The target is a PPC domain-containing protein from Bacillota.

Target sequence: MKCKKFGGTLVLRVDRGEELIQSIQNACERENVKFGSITGLGAVDHAVVGLYRVAEHRYYSNTFDGEMELTSLVGSVTEMSGRTYLHLHANFATADGQVVGGHLNEAVVSGTGEIFIQIIGGGLGRRADAVTGLNLFDL

Starting binder: QKRKPRTLRSRAMYAAEDAYDVLIEKGETEKAWALEAWAMEKFYTANAKETKELADQVERLLRALQ

Modelled complex:
Amino acid sequence: MKCKKFGGTLVLRVDRGEELIQSIQNACERENVKFGSITGLGAVDHAVVGLYRVAEHRYYSNTFDGEMELTSLVGSVTEMSGRTYLHLHANFATADGQVVGGHLNEAVVSGTGEIFIQIIGGGLGRRADAVTGLNLFDL
Amino acid sequence: QKRKPRTLRSRAMYAAEDAYDVLIEKGETEKAWALEAWAMEKFYTANAKETKELADQVERLLRALQ
């Protein structure tokens, strides 16, 4: 993975065979990004997405294999326990033109990944919430 | 049929999901919820080295539950 900072934006090229979440995590740690928003697109051949059922405090994962277009990636960078915390959602177009997606748990690049991280000044933490089981923005 | 993980990350995540299911089957809902909250924090903050350590840790937990 290659990354370069352009003003307040960190731009990533994620290469074939690399995993998106780890690539973004590594870039944020390298550049000491504490708070930001994430967008992206690309081509992948493996994706794991989830749906969170609040009453069960549980992600239900679905795995998709084969060449897919990463048509949208959105997310945030925050801090939790002194670490970079990533929260990403994505949609993937399959070969037959269907779209699958959800909470992004993993994606492996088959072509390229184009990722933009808009760095926001200051910082934002996460607060564990017992009712939802989610780590909420600590606002 | 077991899911075939492609990375250490998915291997660790699938093992955590399996451990959650075992705890629910045993009626240990509070422990299953605590595991999910712990896994969520760890997997959303882990770098590549930490992901390997998490995979080992979660797989040991799963074996101990079975």

Every structure and outcome described here is a model's prediction, not an experimental measurement.

## Candidate 1: T45S and E50S

How do T45S and E50S change the binder's predicted binding? They leave it about as it is, so the starting design remains the parent, the best design so far.

S45 keeps threonine's contacts with target R83 but loses those with target Q25 and Y85. S50 replaces a salt bridge to R83 with a hydrogen bond and removes a negative charge near target E29. The losses and the relief may cancel.

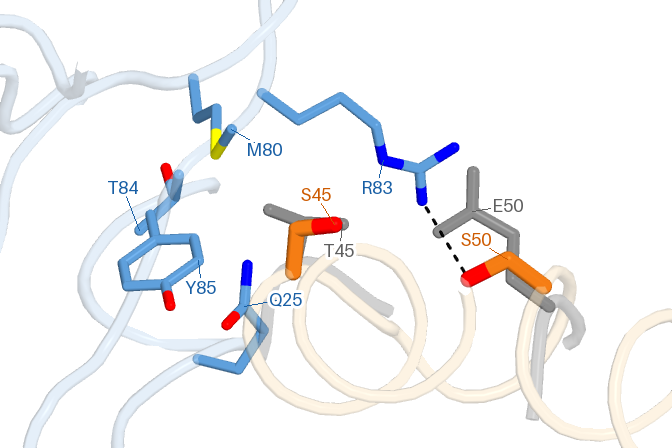
T45S and E50S near target Q25, R83 and Y85, with old side chains gray, new ones orange and target residues blue. In every panel, a dashed line is a polar contact in that particular model; the text counts only contacts that most of the models share.

## Candidate 2: E36D and M40I

After E36D and M40I, does predicted binding go down? Yes, it does, and the parent stays.

In the binder's second helix, M40 rests against target Y52, Y59 and L134, whereas the shorter, branched isoleucine reaches only Y59. Binder position 36 merely grazes the target with either acid, so the lost packing is the likelier cause.

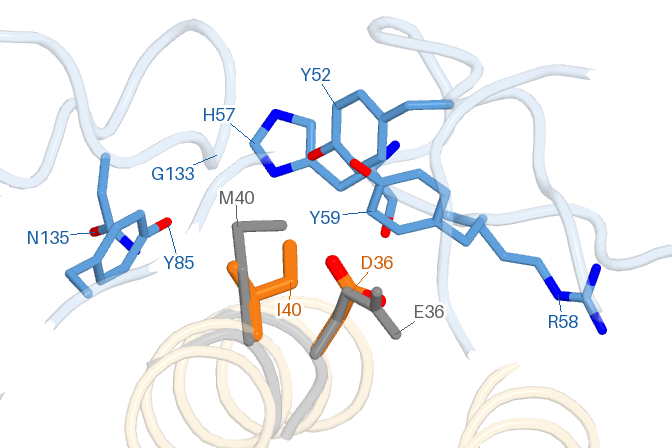
M40I and E36D near target Y52, H57, R58 and Y59.

## Candidate 3: M13R and Y44F

Is the candidate with M13R and Y44F a predicted improvement over the parent? No, it is on par and is not kept.

R13 still lies against target N105 and also reaches Y59. F44 loses tyrosine's hydrogen bond to target H103, but retains the ring's packing and the backbone hydrogen bond with target L86. The hydroxyl seems dispensable in this pairing.

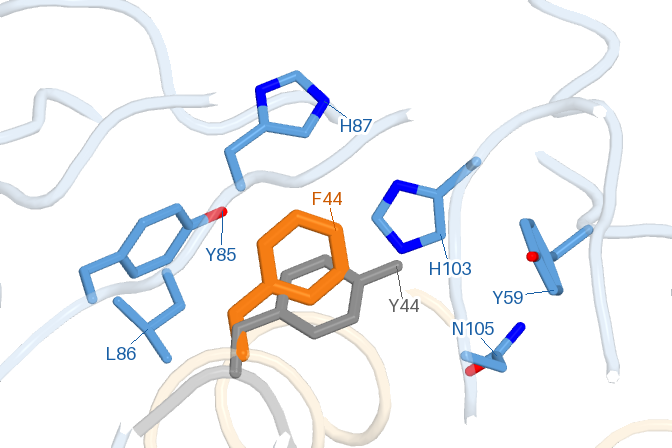
Y44F among target Y85, L86, H87 and H103.

## Candidate 4: Y20F and A46Q

What do Y20F and A46Q do to predicted binding? They erode it severely, and both are discarded.

In the parent, Y20 on the first helix leans on target R58 and hydrogen-bonds to the backbone of target E56, a bond phenylalanine's ring cannot make. The binder's loop residue A46 bonds through its backbone to target Q22. The candidate cannot be placed reliably on the target, so its contacts offer no explanation.

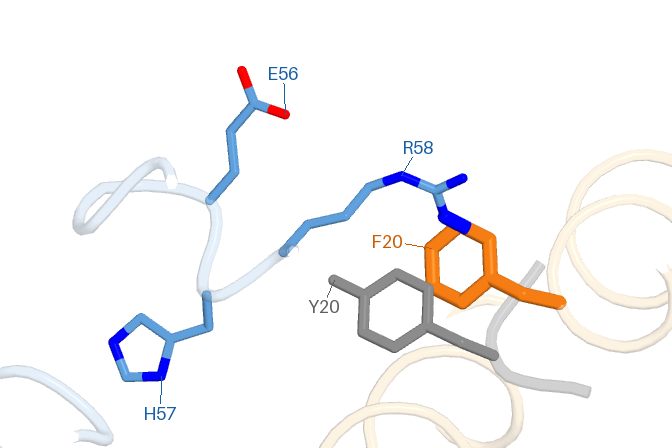
Y20F beside target E56, H57 and R58.

## Candidate 5: Y20E and Y44L

Does modelled binding fall with Y20E and Y44L? Yes, it falls steeply, and the parent stands.

The binder gives up the ring that meets target R58 and the ring that meets target Y85 and H103. No trustworthy arrangement of the complex emerges. Losing aromatic surface at separate sites could be costly, but we cannot divide the blame here.

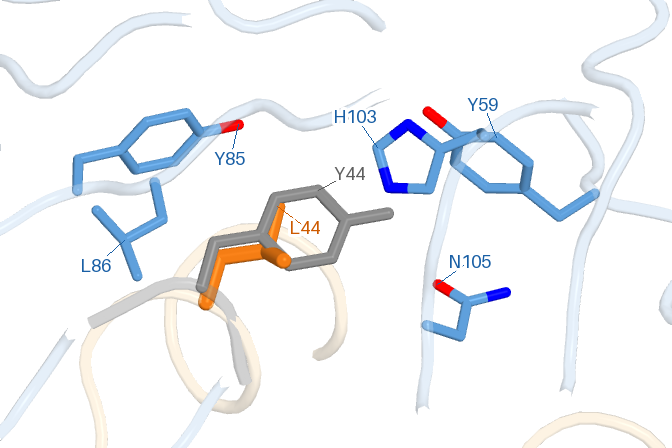
Y44L near target Y85, L86 and H103.

## Candidate 6: E36N and E41A

Do E36N and E41A improve on the parent's computed binding? No, the two designs are about level, and the parent stays.

N36 settles against target H57 and hydrogen-bonds to its backbone, where glutamate hardly made contact. A41 still touches target M80 but loses the hydrogen bond to target S81. Either one bond offsets the other, or neither matters much.

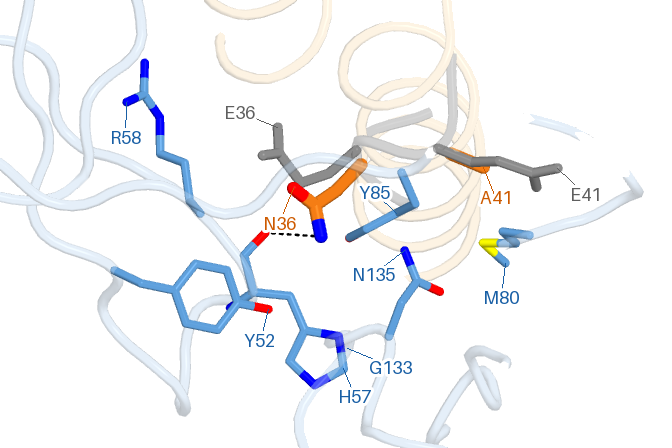
E36N and E41A near target H57, R58 and M80.

## Candidate 7: R6K and Y20R

How does predicted binding respond to R6K and Y20R? It weakens greatly, so neither is kept.

In the binder's opening loop, R6 forms a salt bridge with target D45 and lies along H46 and V108. Lysine keeps only H46 and pairs with target D65 instead. R20 trades the bond to target E56 for one to the Y59 backbone, and puts a positive charge beside target R58. Both the shifted salt bridge and the repulsion may hurt.

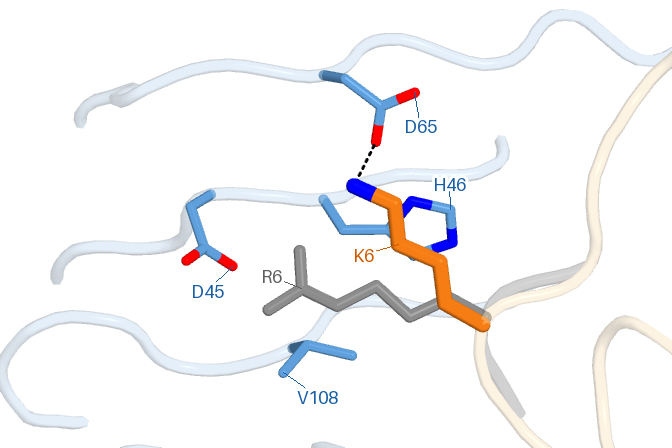
R6K near target D45, H46, D65 and V108.

## Candidate 8: Y14A and E36L

With Y14A and E36L, is binding expected to drop? Yes, it drops, and the parent is retained.

Alanine at binder position 14 loses tyrosine's hydrogen bond to target T63 and finds no lasting contact. L36 gains packing against target R58, but binder M13, W33 and M40 each lose some of theirs. Those losses apparently outweigh the gains, which include new contacts from the opening loop.

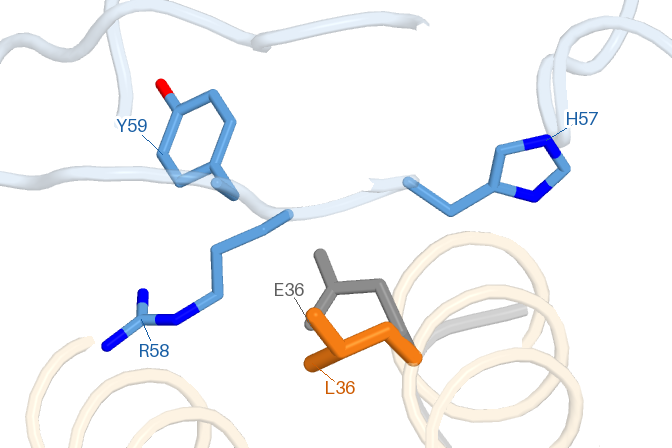
E36L beside target H57, R58 and Y59.

## Candidate 9: E17W and N47F

Are E17W and N47F a step forward in predicted binding? No, the candidate roughly matches the parent and is set aside.

W17 rests on target S61, where glutamate made a hydrogen bond. In the loop after the second helix, F47 spreads over target Q25, E29 and R83, which asparagine only brushed. These partners are polar, which may be why the added rings bring no net benefit.

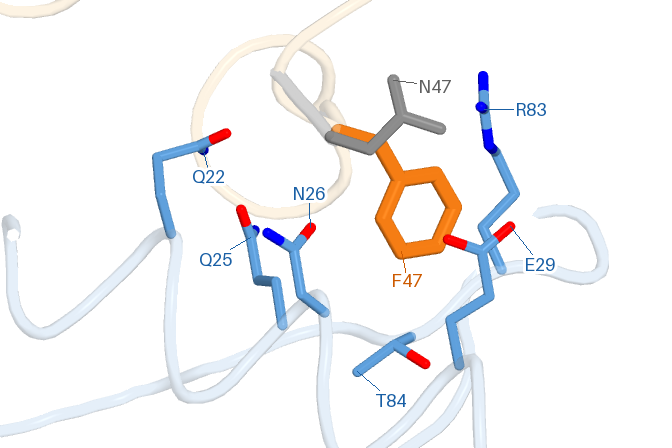
N47F near target Q25, E29 and R83.

## Candidate 10: R9Y and E17K

What effect do R9Y and E17K have on modelled binding? They reduce it, and both are dropped.

Binder R9 touches target I21 and hydrogen-bonds to the N105 backbone, while binder E17 bonds to target S61. Their replacements only skim the surface, probably loosening the first helix's hold. K17 also brings a positive charge toward target R58.

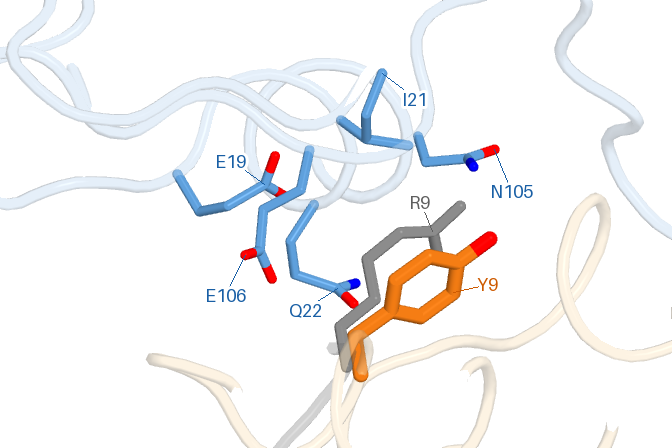
R9Y near target I21, N105 and E106.

## Candidate 11: T7K and N47H

After T7K and N47H, does predicted affinity decline? Yes, sharply, and the parent stays.

Binder T7 fits against target E106 and hydrogen-bonds to it. Lysine might seem a good partner for that acid, but its long chain may not fit where a small hydroxyl does. Since binder position 47 tolerates phenylalanine in candidate 9, suspicion leans toward T7K, though the modelled complex is too uncertain to confirm it.

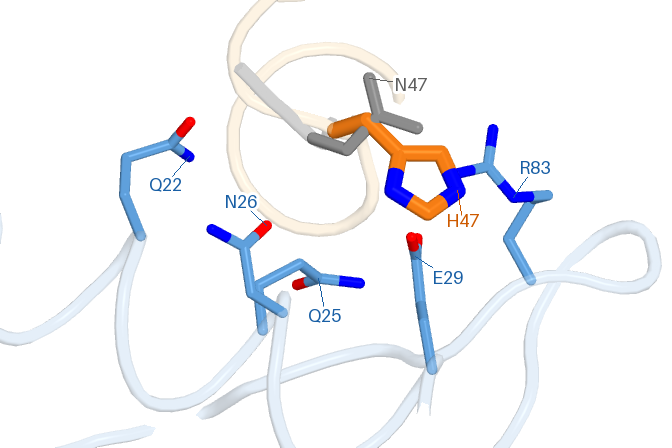
N47H, with the candidate laid onto the parent's pose, near target Q25, E29 and R83.

## Candidate 12: Y20E and N47Y

Is the candidate with Y20E and N47Y predicted to outdo the parent? No, it is a step backward and is discarded.

E20 gains a salt bridge to target R58 but loses the bond to the E56 backbone, and binder W33 stops packing against E56. Y47 touches the same target residues as F47 in candidate 9. That resemblance points to Y20E, suggesting that a matching charge does not replace this tyrosine.

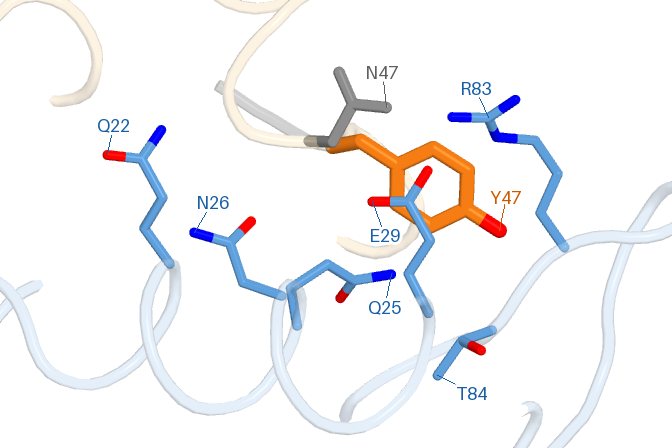
N47Y near target Q25, E29 and R83.

## Candidate 13: L8D and E50A

How do L8D and E50A alter predicted binding? They boost it, and this candidate becomes the parent.

Neither new residue makes a lasting target contact. A50 gives up the salt bridge to target R83 but removes the like charge near target E29. Next to D8, binder R9 gains a salt bridge to target E19. Either effect may help, although candidate 1 removes the same charge without a net gain, so neither substitution earns sole credit.

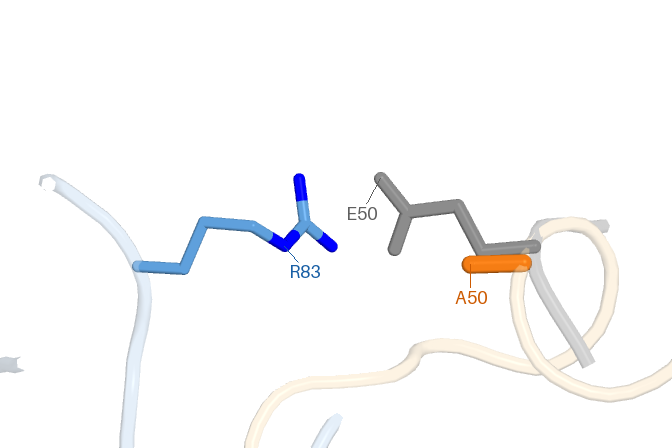
E50A near target R83.

## Candidate 14: Y44N

Does Y44N send predicted binding down? No, it goes up instead, and the substitution is carried forward.

Asparagine loses tyrosine's contacts with target Y59, H103 and N105. It keeps the backbone bond with target L86 and the packing against target Y85, and adds a hydrogen bond to Y85. This substitution comes alone, so the credit is its own. A compact amide plausibly suits the site by giving Y85 a polar partner.

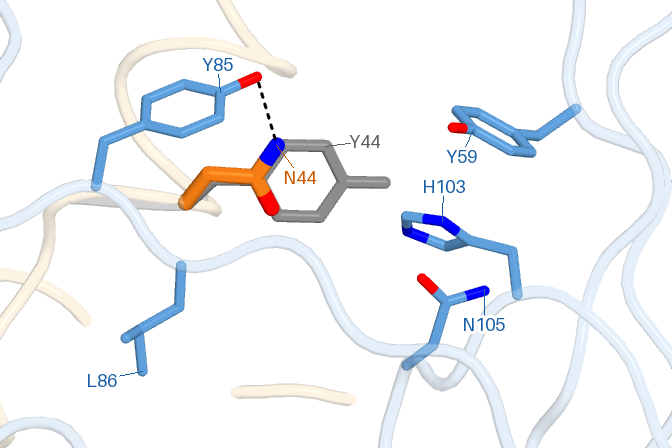
Y44N among target Y59, Y85, L86 and H103.

## Candidate 15: E30R and A39F

Are E30R and A39F an improvement in computed binding? Yes, they are, and both pass into the parent.

These second-helix positions have no stable target contact before or after. Elsewhere, binder T7 now meets target E19, binder R9 meets target Q22, and binder A48 regains its backbone bond to Q22, while binder M40 leaves target Y52. An effect on the binder's own fold or charge is possible, but the contacts do not establish a cause.

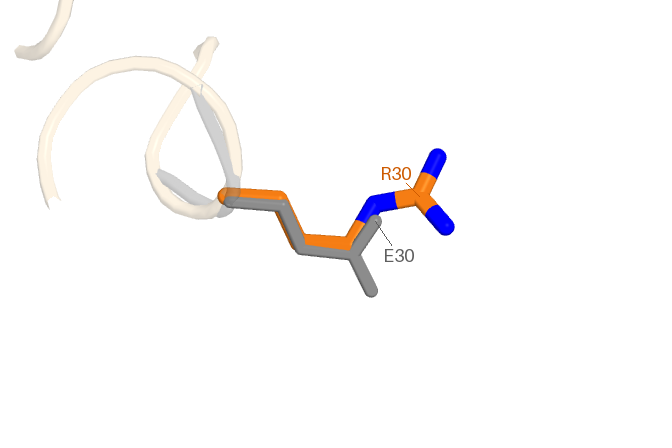
E30R, with no target residue close enough to be drawn.

## Candidate 16: R6E and T51W

What happens to predicted binding with R6E and T51W? It suffers heavily, and the parent holds.

E6 loses arginine's contacts with target D45, H46 and V108, as we might expect when an acid replaces the partner of another acid. On the third helix, W51 swaps threonine's hydrogen bond to target Q22 for packing. The charge reversal looks the likelier culprit, though it is not tested alone.

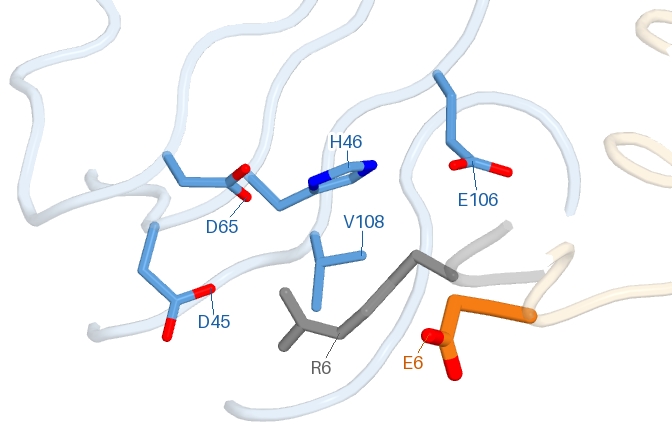
R6E near target D45, H46 and V108.

## Candidate 17: V58T

After V58T, does modelled binding weaken? No, it stays about level, and the parent is unchanged.

Neither valine nor the similarly shaped threonine engages the target from this third-helix position, so the added hydroxyl seems to matter little to the interface.

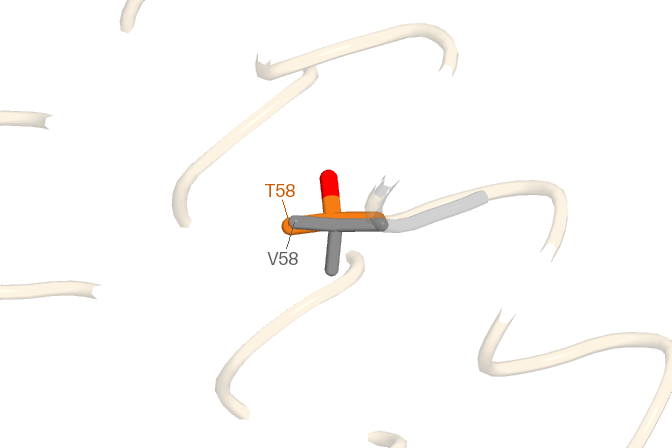
V58T, with no target residue near enough to be shown.

## Candidate 18: Y14W and E41D

Do Y14W and E41D make a better predicted binder than the parent? No, they make a worse one, and neither is adopted.

W14 loses the hydrogen bond to target T63 and scarcely meets the surface. D41 stays against target M80 but bonds to target N135 in place of S81. Candidate 6 tolerates losing the S81 bond, while candidate 8 also falters without binder Y14, so the tyrosine is probably the greater loss.

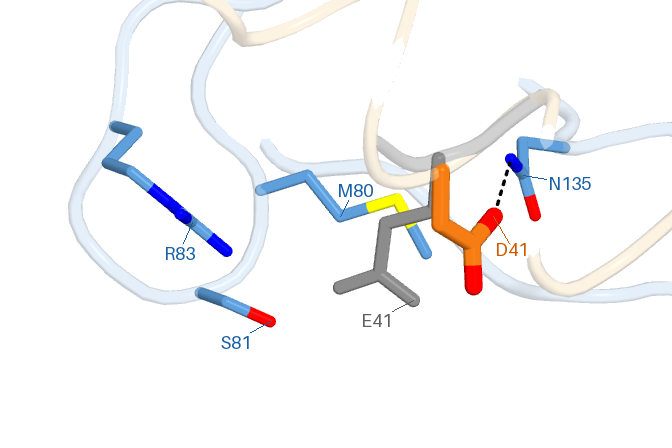
E41D near target M80, S81 and N135.

## What the target wants

The best design is candidate 15, which carries L8D, E30R, A39F, Y44N and E50A and is predicted to bind far better than the start.

Final binder: QKRKPRTDRSRAMYAAEDAYDVLIEKGETRKAWALEAWFMEKFNTANAKATKELADQVERLLRALQ

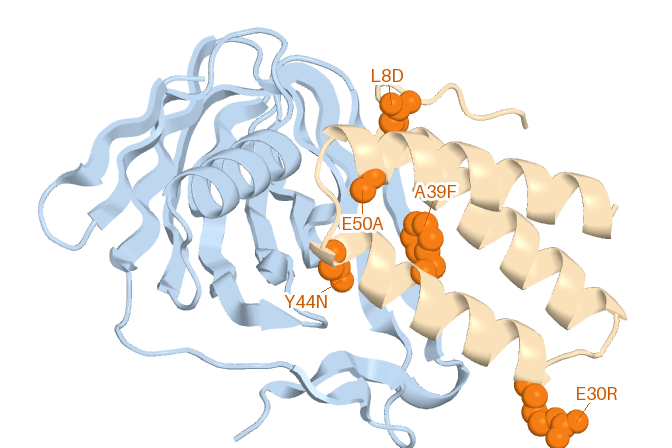
The final complex, with the target pale blue, the binder pale orange and side chains that differ from the start as orange spheres.

The predictions favor arginine at binder position 6, facing target D45, and tyrosines at 14 and 20, hydrogen-bonding to target T63 and the E56 backbone. More tentatively, they favor the binder's small polar T7 against target E106, its long R9 reaching the target's N105 backbone, and its flexible M40 against target Y59. All these preferences are inferred from paired substitutions.

The clearest lesson is at binder position 44, where asparagine, bonding to target Y85 while keeping the backbone link to target L86, is favored over tyrosine. Positions outside the interface also deserve attention, as E30R with A39F shows.

The predictions give no reward for aromatic bulk at binder position 47. They argue against an acid facing target D45, a positive charge beside target R58, and replacing binder Y14 or Y20, even with another aromatic residue.